Client: What surface does the nanobody cover on this target, the primosomal protein N' 3' DNA-binding domain-containing protein from an Acidobacteriota bacterium?

Target: MLKGSRLALLHRLQPISIHGQLSYDVHYTFADEPDSQARVARVGPEALHPGLEAGDRAELDFLVGVVTAVRRPGSPT

Starting nanobody: DVQLQESGGGLVQAGGSLRLSCAASGSLKSFEVNGWWRQAPGKEREFVARINRDGQPKLADSVKGRFTISIDSAENTLALQMNRLKPEDTAVYYCFAGDELPYWGQGTQVTVSS

Computed backbone of the complex, before any changes:
């Protein structure tokens, strides 16, 4: 997917430290394919909406197969 | 590997109540999230309620004030108390537990007749 958004279920937001900088491993499945393989995206804190938790639905923005933002459902890009 | 099994579904008249239960082979409190989703015929599976590791619940807007989610740590069960049921609540209800991997139960049918 070159550019687009898809709705996903978040089931784990794991904070990680890389060279002293915070990132998150976001574990998710697409909402329209709940039985599909679990996926992981690594994002910086600026890309992950601070109100999202495991168990929430989120809109994932993609650019060339890479997640660039994890937003609340229905929020503007 | 975690196994989840729902129970408590059935046929109920509008305005009635049901209590769903989900038994788990592993400790429910060890997951990042435990919850309930539902799927009506011809529709996508939709969020109903979840409870996080800290015990904080979140419910879908369509069920707020009518449904309550809880974990019984002693029995290791996840519960969904459903009150003031509407025909629109008719669906298969799935128990969910999430961490690195999602785990789903097989579902229990809830049918609300008008």
């Amino acid at each position: 997917m070159l550019k687009g958004s898809r709705l996903a279920l978040l089931h784990r937001l794991q904070p990680i430290s890389i060279h002293g900088q915070l990132s998150y491993d976001v574990h998710y499945t697409f909402a329209d394919e709940p039985d599909s393989q679990a996926r992981v995206a690594r994002v910086g804190p600026e890309a992950l909406h601070p109100g999202l938790e495991a168990g929430d639905r989120a809109e994932l923005d993609f650019l060339v197969g890479v997640v660039t933002a994890v937003r609340r459902p229905g929020s503007p890009t | 590997d975690v196994q989840l099994q729902e129970s408590g579904g059935g046929l109920v008249q509008a305005g009635g109540s049901l209590r769903l239960s989900c038994a788990a082979s592993g400790s429910l409190k060890s997951f990042e999230v435990n919850g309930w989703w539902r799927q009506a015929p011809g529709k996508e599976r939709e969020f109903v309620a979840r409870i996080n590791r800290d015990g904080q619940p979140k419910l879908a807007d369509s069920v707020k004030g009518r449904f309550t989610i809880s974990i019984d740590s002693a029995e290791n069960t996840l519960a969904l108390q459903m009150n003031r049921l509407k025909p629109e609540d008719t669906a298969v209800y799935y128990c969910f537990a999430g961490d690195e991997l999602p785990y789903w139960g097989q579902g229990t049918q809830v049918t609300v007749s008008s």

Consultant: It covers strands and adjoining loops, including target Leu9, His11, Arg12 and the stretch from Glu53 to Arg57. Numbering is sequential along each chain, not an antibody scheme. Every structure here, and every gain, loss or tie, is computed rather than measured.

Client: What happens when the binder's Val33 goes to Ile?

Consultant: That design is a poorer predicted binder than the start. Val33, in CDR1, rests against target Ala54 and Gly55. Ile adds a carbon and yields no reliable pose, perhaps because the binder already lies close to those small residues.

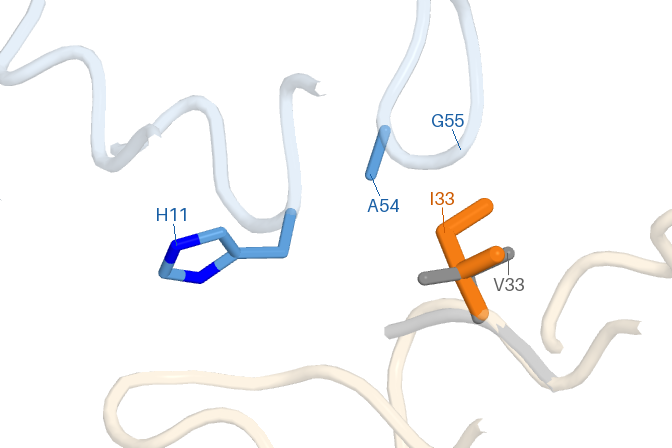
Val33 to Ile, overlaid on the earlier pose by target His11, Ala54 and Gly55, with the old side chain gray, the new orange and the target blue. Here and below, any dashes link polar atoms that lie close in one sampled model; the description keeps to bonds found in a majority of the models.

Client: And Arg50 to Pro, in CDR2?

Consultant: It is inferior by the score. Arg50 forms a salt bridge with target Glu53 and lies against Gly55. Proline removes the charge and constrains the backbone; either could explain why the placement becomes uncertain.

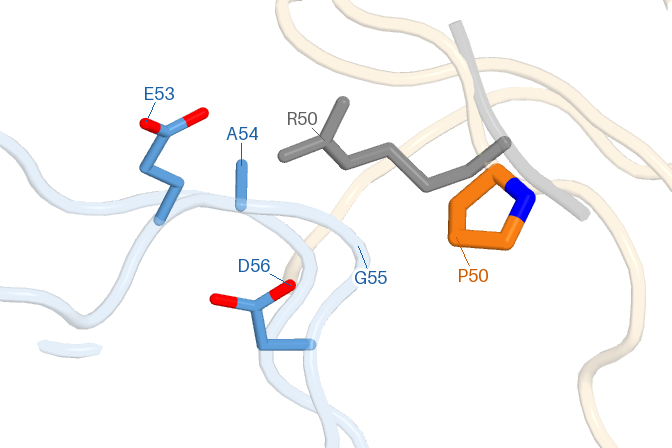
Arg50 to Pro, overlaid on the earlier pose by target Glu53, Gly55 and Asp56.

Client: How about Val33 to Leu?

Consultant: This too is a poorer predicted binder, so the start remains the working design. Leu branches farther from the backbone than Ile, yet also finds no dependable fit at target Ala54 and Gly55. That points to size more than shape.

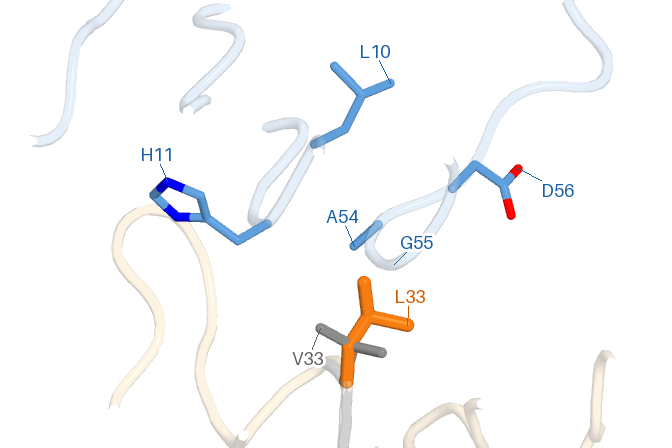
Val33 to Leu, overlaid on the earlier pose by target Ala54 and Gly55.

Client: What does Glu32 to Lys do?

Consultant: By the score, the design is inferior. Glu32, in CDR1, touches target Arg12 and pairs with its charge. Lys would put two positive groups together, a plausible reason that no clear pose emerges.

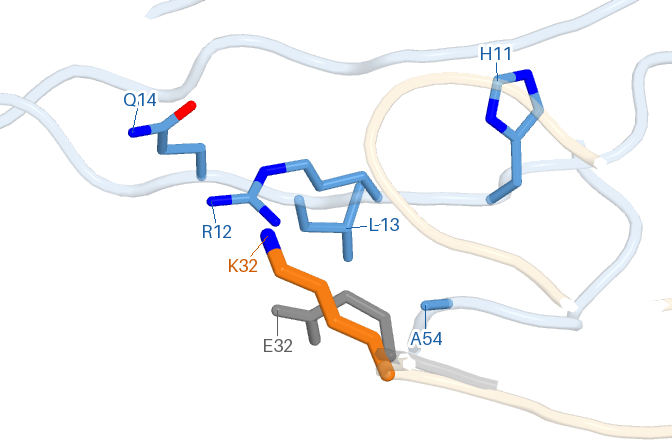
Glu32 to Lys, overlaid on the earlier pose by target Arg12 and Leu13.

Client: Suppose Lys58 goes to Arg and Leu101 to Asn.

Consultant: That gives a better predicted binder, which becomes the working design. In CDR2, Arg58 keeps the lysine's salt bridge to target Asp56, packs against that residue and adds a hydrogen bond to the backbone of target Gly51. Arginine's broad, flat tip suits such multiple contacts. In CDR3, Asn101 only grazes target His11 and Ala38, as Leu did.

Elsewhere, binder Glu32 gains a hydrogen bond to the backbone of target Leu13, while binder Asp99 loses its packing and salt bridge with target Arg12. Arg58 has the more visible role, but the edits come together, so neither can take the credit.

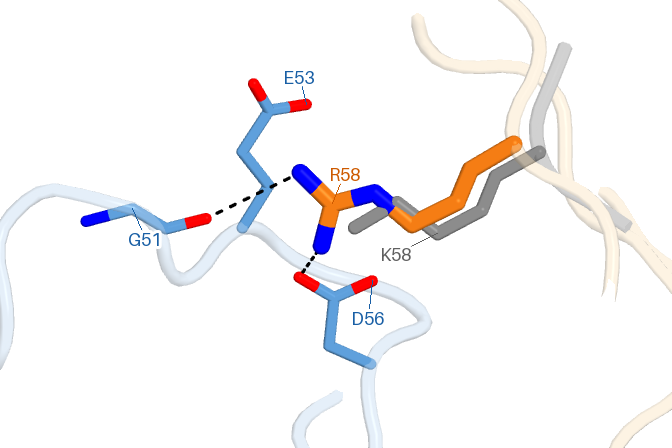
Lys58 to Arg beside target Gly51, Glu53 and Asp56.

Client: What about Glu32 to Tyr with Val33 to Asp?

Consultant: The result is a much poorer predicted binder, with no trustworthy pose. Tyr cannot reproduce the salt bridge to target Arg12, and Asp brings a charge to the snug spot against target Ala54 and Gly55. Either could be costly.

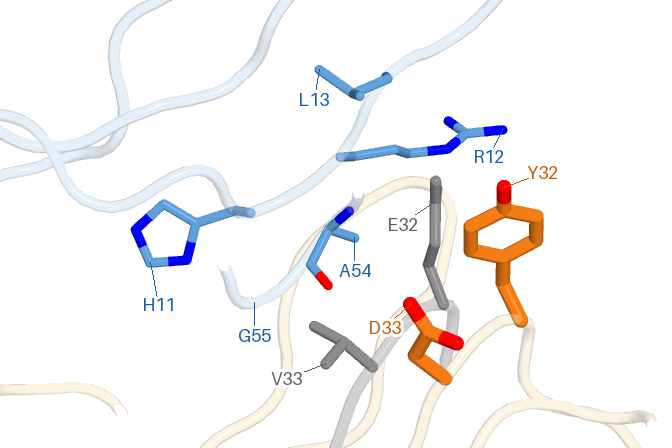
Glu32 to Tyr and Val33 to Asp beside target Arg12, Ala54 and Gly55.

Client: And Gly98 to Val, in CDR3?

Consultant: It is far inferior by the score. Gly98 only brushes target His11, so lost contacts hardly explain why the binder no longer settles. The loop may need glycine's backbone freedom, or lack room for a side chain.

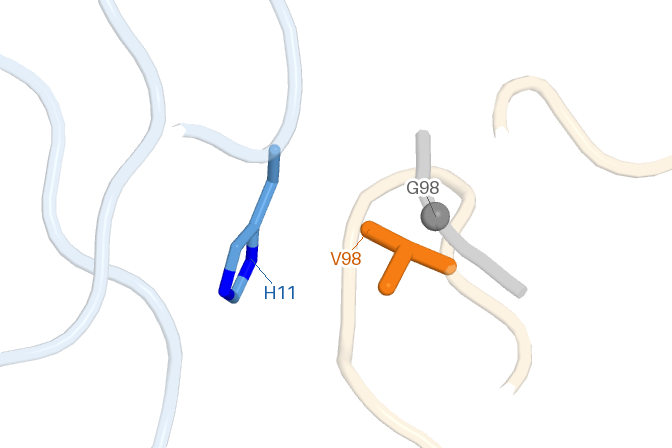
Gly98 to Val beside target His11.

Client: How does Asp99 to Glu fare alongside Asn101 to Thr?

Consultant: Predicted binding is much poorer, and the pose is unresolved. Asp99 hydrogen-bonds through its backbone to target His11, which Glu could in principle also do, and Asn101 has little contact to lose. A change in CDR3's shape is possible, but the contacts leave the cause open.

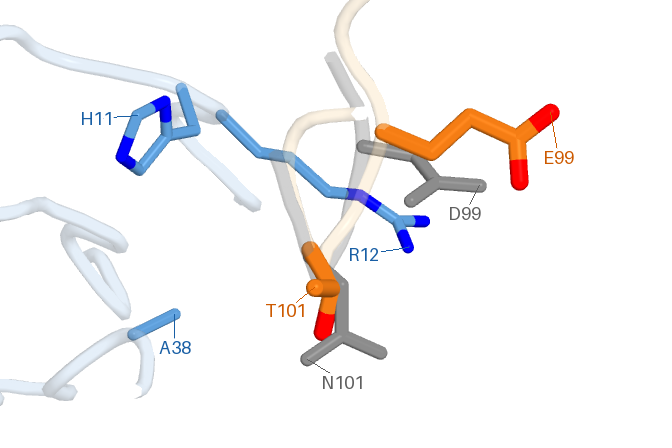
Asp99 to Glu and Asn101 to Thr beside target His11, Arg12 and Ala38.

Client: Take Glu32 to Tyr again, now with Arg50 to Tyr.

Consultant: By the score, this pair is far inferior. It removes the charged partners of both target Arg12 and target Glu53, and no convincing complex forms. Aromatic rings seem unable to stand in for those salt bridges, though the individual costs are unknown.

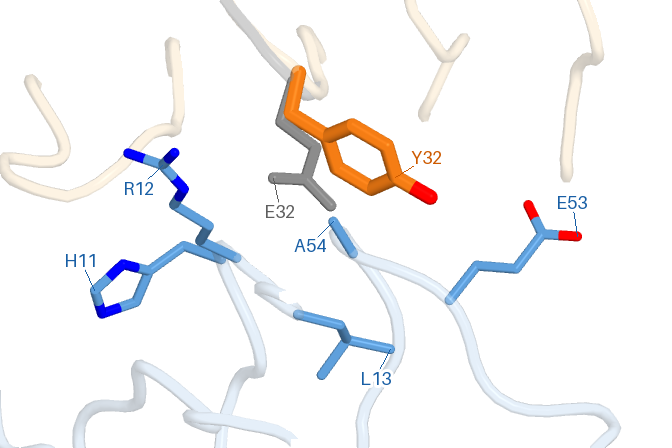
Glu32 to Tyr, overlaid on the earlier pose by target Arg12, Leu13 and Ala54.

Client: What comes of Pro102 to Gln?

Consultant: A much poorer predicted binder. Pro102, in CDR3, sits against target His11 and Thr29. Its ring probably supplies both a compact packing surface and loop stiffness. With flexible, polar Gln, the placement becomes unreliable.

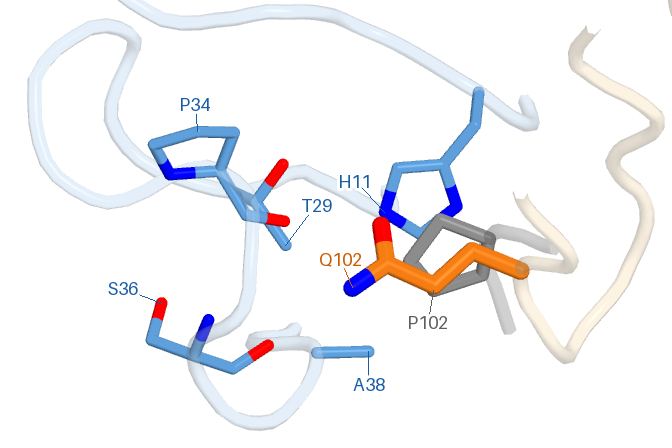
Pro102 to Gln, overlaid on the earlier pose by target His11 and Thr29.

Client: And Glu32 to Asp?

Consultant: This one is superior by the score and takes over as the working design. Asp keeps the packing and salt bridge with target Arg12, but gives up Glu's contacts with target Ala54 and the Leu13 backbone. Binder Phe96 also stops packing on target His11, and binder Glu100 on target Arg12. Those losses do not explain a gain; the shorter acid may simply hold the charge pair with less freedom to move.

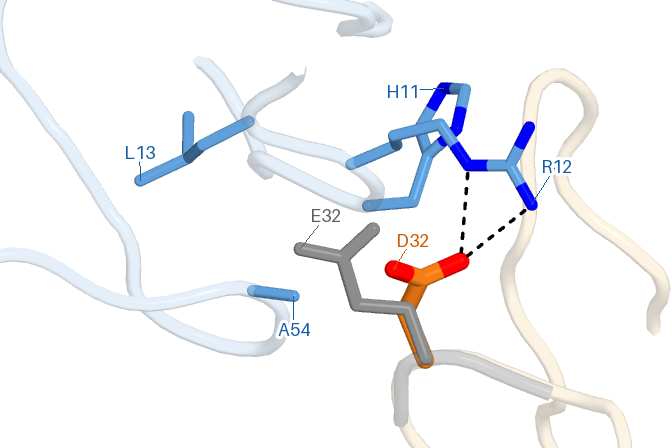
Glu32 to Asp beside target Arg12, Leu13 and Ala54.

Client: What if Asn52 goes to Tyr and Arg58 to Asn?

Consultant: Then the design is a far poorer predicted binder. Asn52, in CDR2, hydrogen-bonds to target Glu53. Arg58 pairs with target Asp56, although it also lies near the like-charged target Arg72. No firm pose remains, so any relief of repulsion seems outweighed by the added bulk, the lost salt bridge or both.

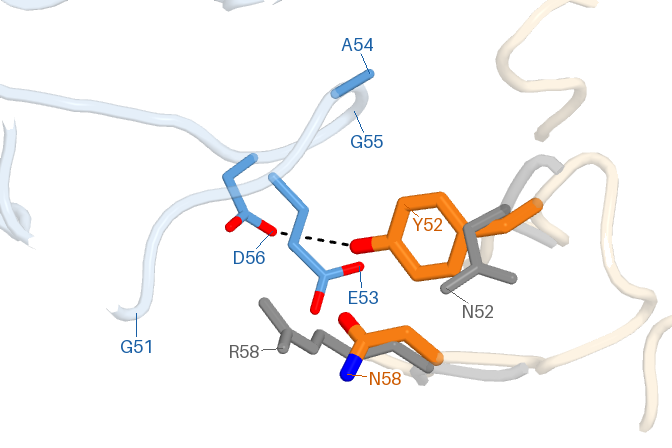
Asn52 to Tyr and Arg58 to Asn beside target Glu53 and Asp56.

Client: How about Asn52 to His with Phe96 to Leu?

Consultant: That combination is far inferior by the score, and its binding mode is unclear. His may not match the geometry of Asn's hydrogen bond to target Glu53, while Leu offers less surface than Phe to target Leu9. The two effects cannot be separated.

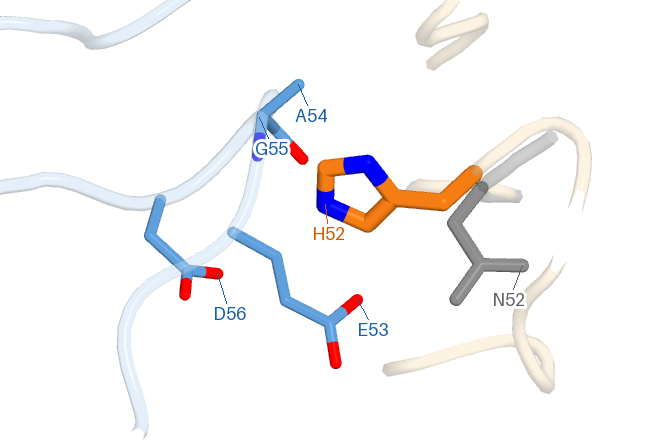
Asn52 to His, overlaid on the earlier pose by target Glu53 and Ala54.

Client: And Val33 to Ser together with Gln56 to Arg?

Consultant: It is a better predicted binder, and both edits carry into the working design. Ser33 still touches target Ala54 but no longer Gly55. Binder position 56, in CDR2, makes no lasting contact as either Gln or Arg.

Binder Arg50 now packs against target Glu53 and hydrogen-bonds to the backbones of target Ala54 and Gly55. Meanwhile, binder Arg58 loses its salt bridge to target Asp56, and binder Trp104 its packing on target Pro34. The smaller Ser may let Arg50 settle in, or Arg56 may help at a distance near this acidic patch; neither edit is isolated.

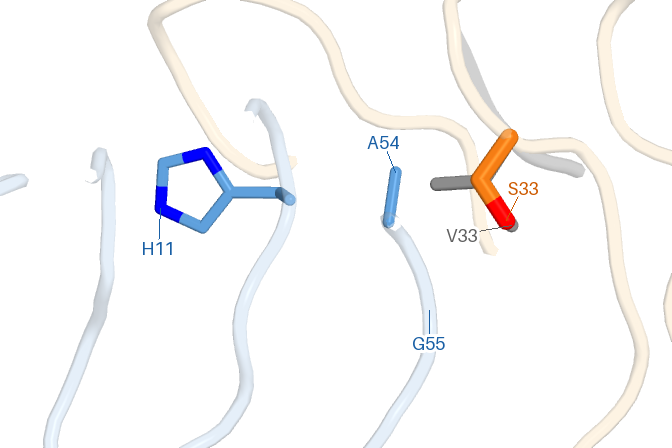
Val33 to Ser beside target Ala54 and Gly55.

Client: What about Ser33 to Asp with Pro57 to Ile?

Consultant: By the score, it is far inferior and has no credible pose. Asp puts a negative charge against target Ala54, next to the acidic Glu53. Binder Pro57 has no persistent target contact, but replacing it could reshape CDR2.

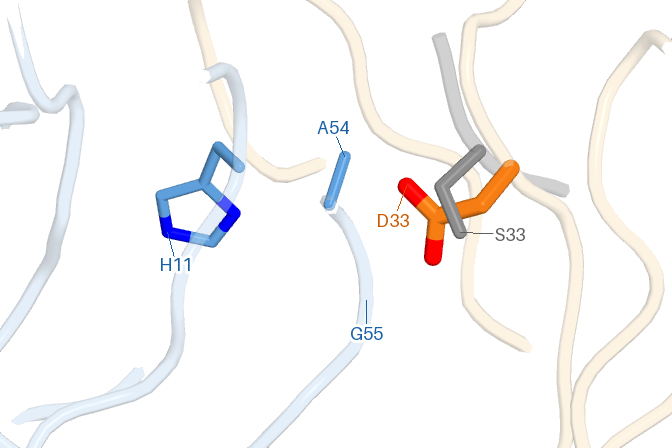
Ser33 to Asp beside target Ala54 and Gly55.

Client: And Ser33 to Asp with Asp32 back to Glu?

Consultant: Again the design is a much poorer predicted binder, with no settled placement. Glu32 pairs with target Arg12 in earlier designs, so suspicion falls mainly on Asp33 against target Ala54. Every design carrying it fares badly, though always with a second edit.

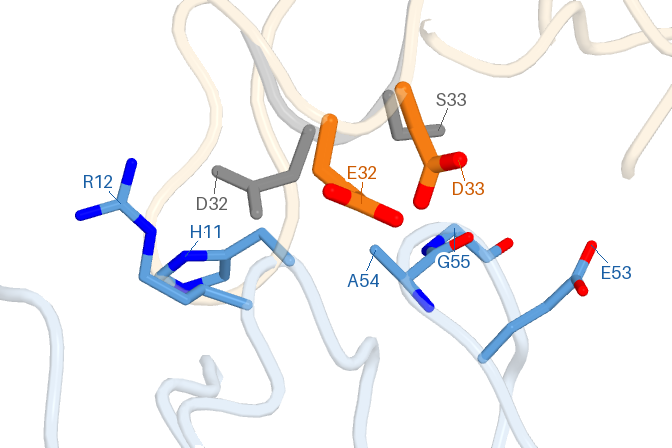
Asp32 to Glu and Ser33 to Asp, overlaid on the earlier pose by target Arg12 and Ala54.

Client: What happens with Arg50 to Gly and Arg58 to Asp?

Consultant: The design is far inferior by the score. In the working design, Arg50 bridges target Glu53 and Asp56 and bonds to the backbone between them, while Arg58 also pairs with Glu53. Gly removes that network and Asp faces acid with acid, which plausibly explains the loss of a defined pose.

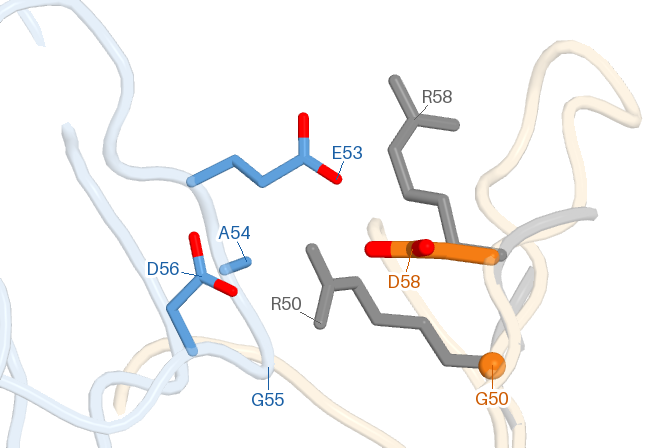
Arg50 to Gly and Arg58 to Asp, overlaid on the earlier pose by target Glu53 and Asp56.

Client: And Arg50 to Gly with Arg58 to Tyr?

Consultant: That is also a far poorer predicted binder, without a dependable pose. Tyr avoids the repulsion, but target Glu53 and Asp56 still lose their arginine partners. The missing positive side chains therefore look sufficient to explain the drop.

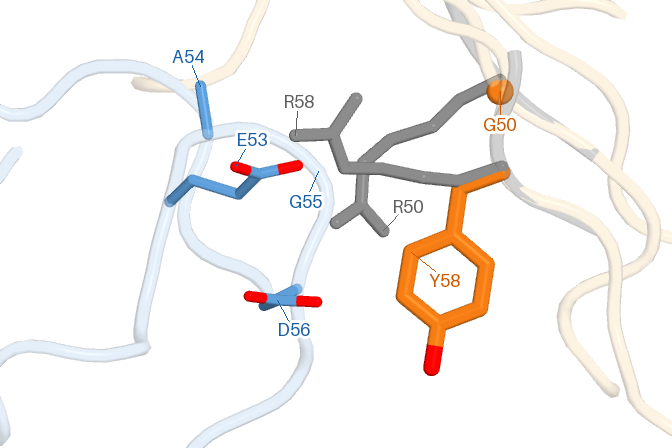
Arg50 to Gly and Arg58 to Tyr, overlaid on the earlier pose by target Glu53 and Asp56.

Client: Which design is best overall?

Consultant: The one combining Glu32 to Asp, Val33 to Ser, Gln56 to Arg, Lys58 to Arg and Leu101 to Asn. It is a far better predicted binder than the start, with a confidently modelled interface.

Its sequence: DVQLQESGGGLVQAGGSLRLSCAASGSLKSFDSNGWWRQAPGKEREFVARINRDGRPRLADSVKGRFTISIDSAENTLALQMNRLKPEDTAVYYCFAGDENPYWGQGTQVTVSS

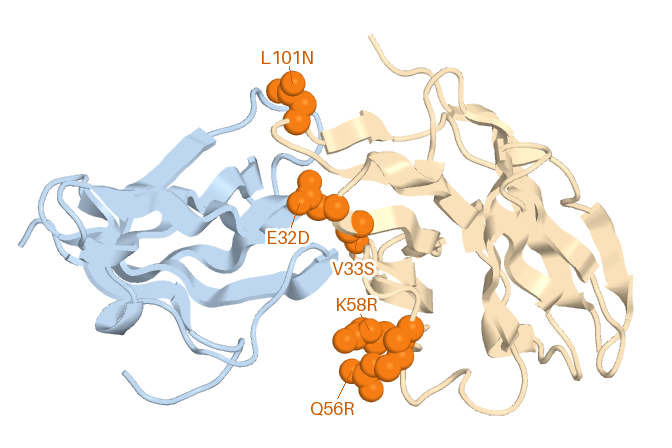
The whole final complex, with the target pale blue, the binder pale orange and side chains that differ from the start as orange spheres.

Client: So what does this target want from a binder?

Consultant: The predictions favor matching two oppositely charged patches. Target Arg12 takes acids, binder Asp32 and Glu100. The target's Glu53 to Asp56 stretch takes binder Arg50 and Arg58, with Asn52 adding hydrogen bonds and a small, uncharged residue at binder position 33.

The best model also packs binder Trp37, Phe96 and Trp104 around target Leu9, though the tryptophans go untested. Near target His11, the predictions favor keeping CDR3's Gly98, Pro102 and backbone hydrogen bond from Asp99. They argue against a positive charge at binder position 32, extra bulk or probably an acid at 33, and giving up the arginines that face the acidic patch.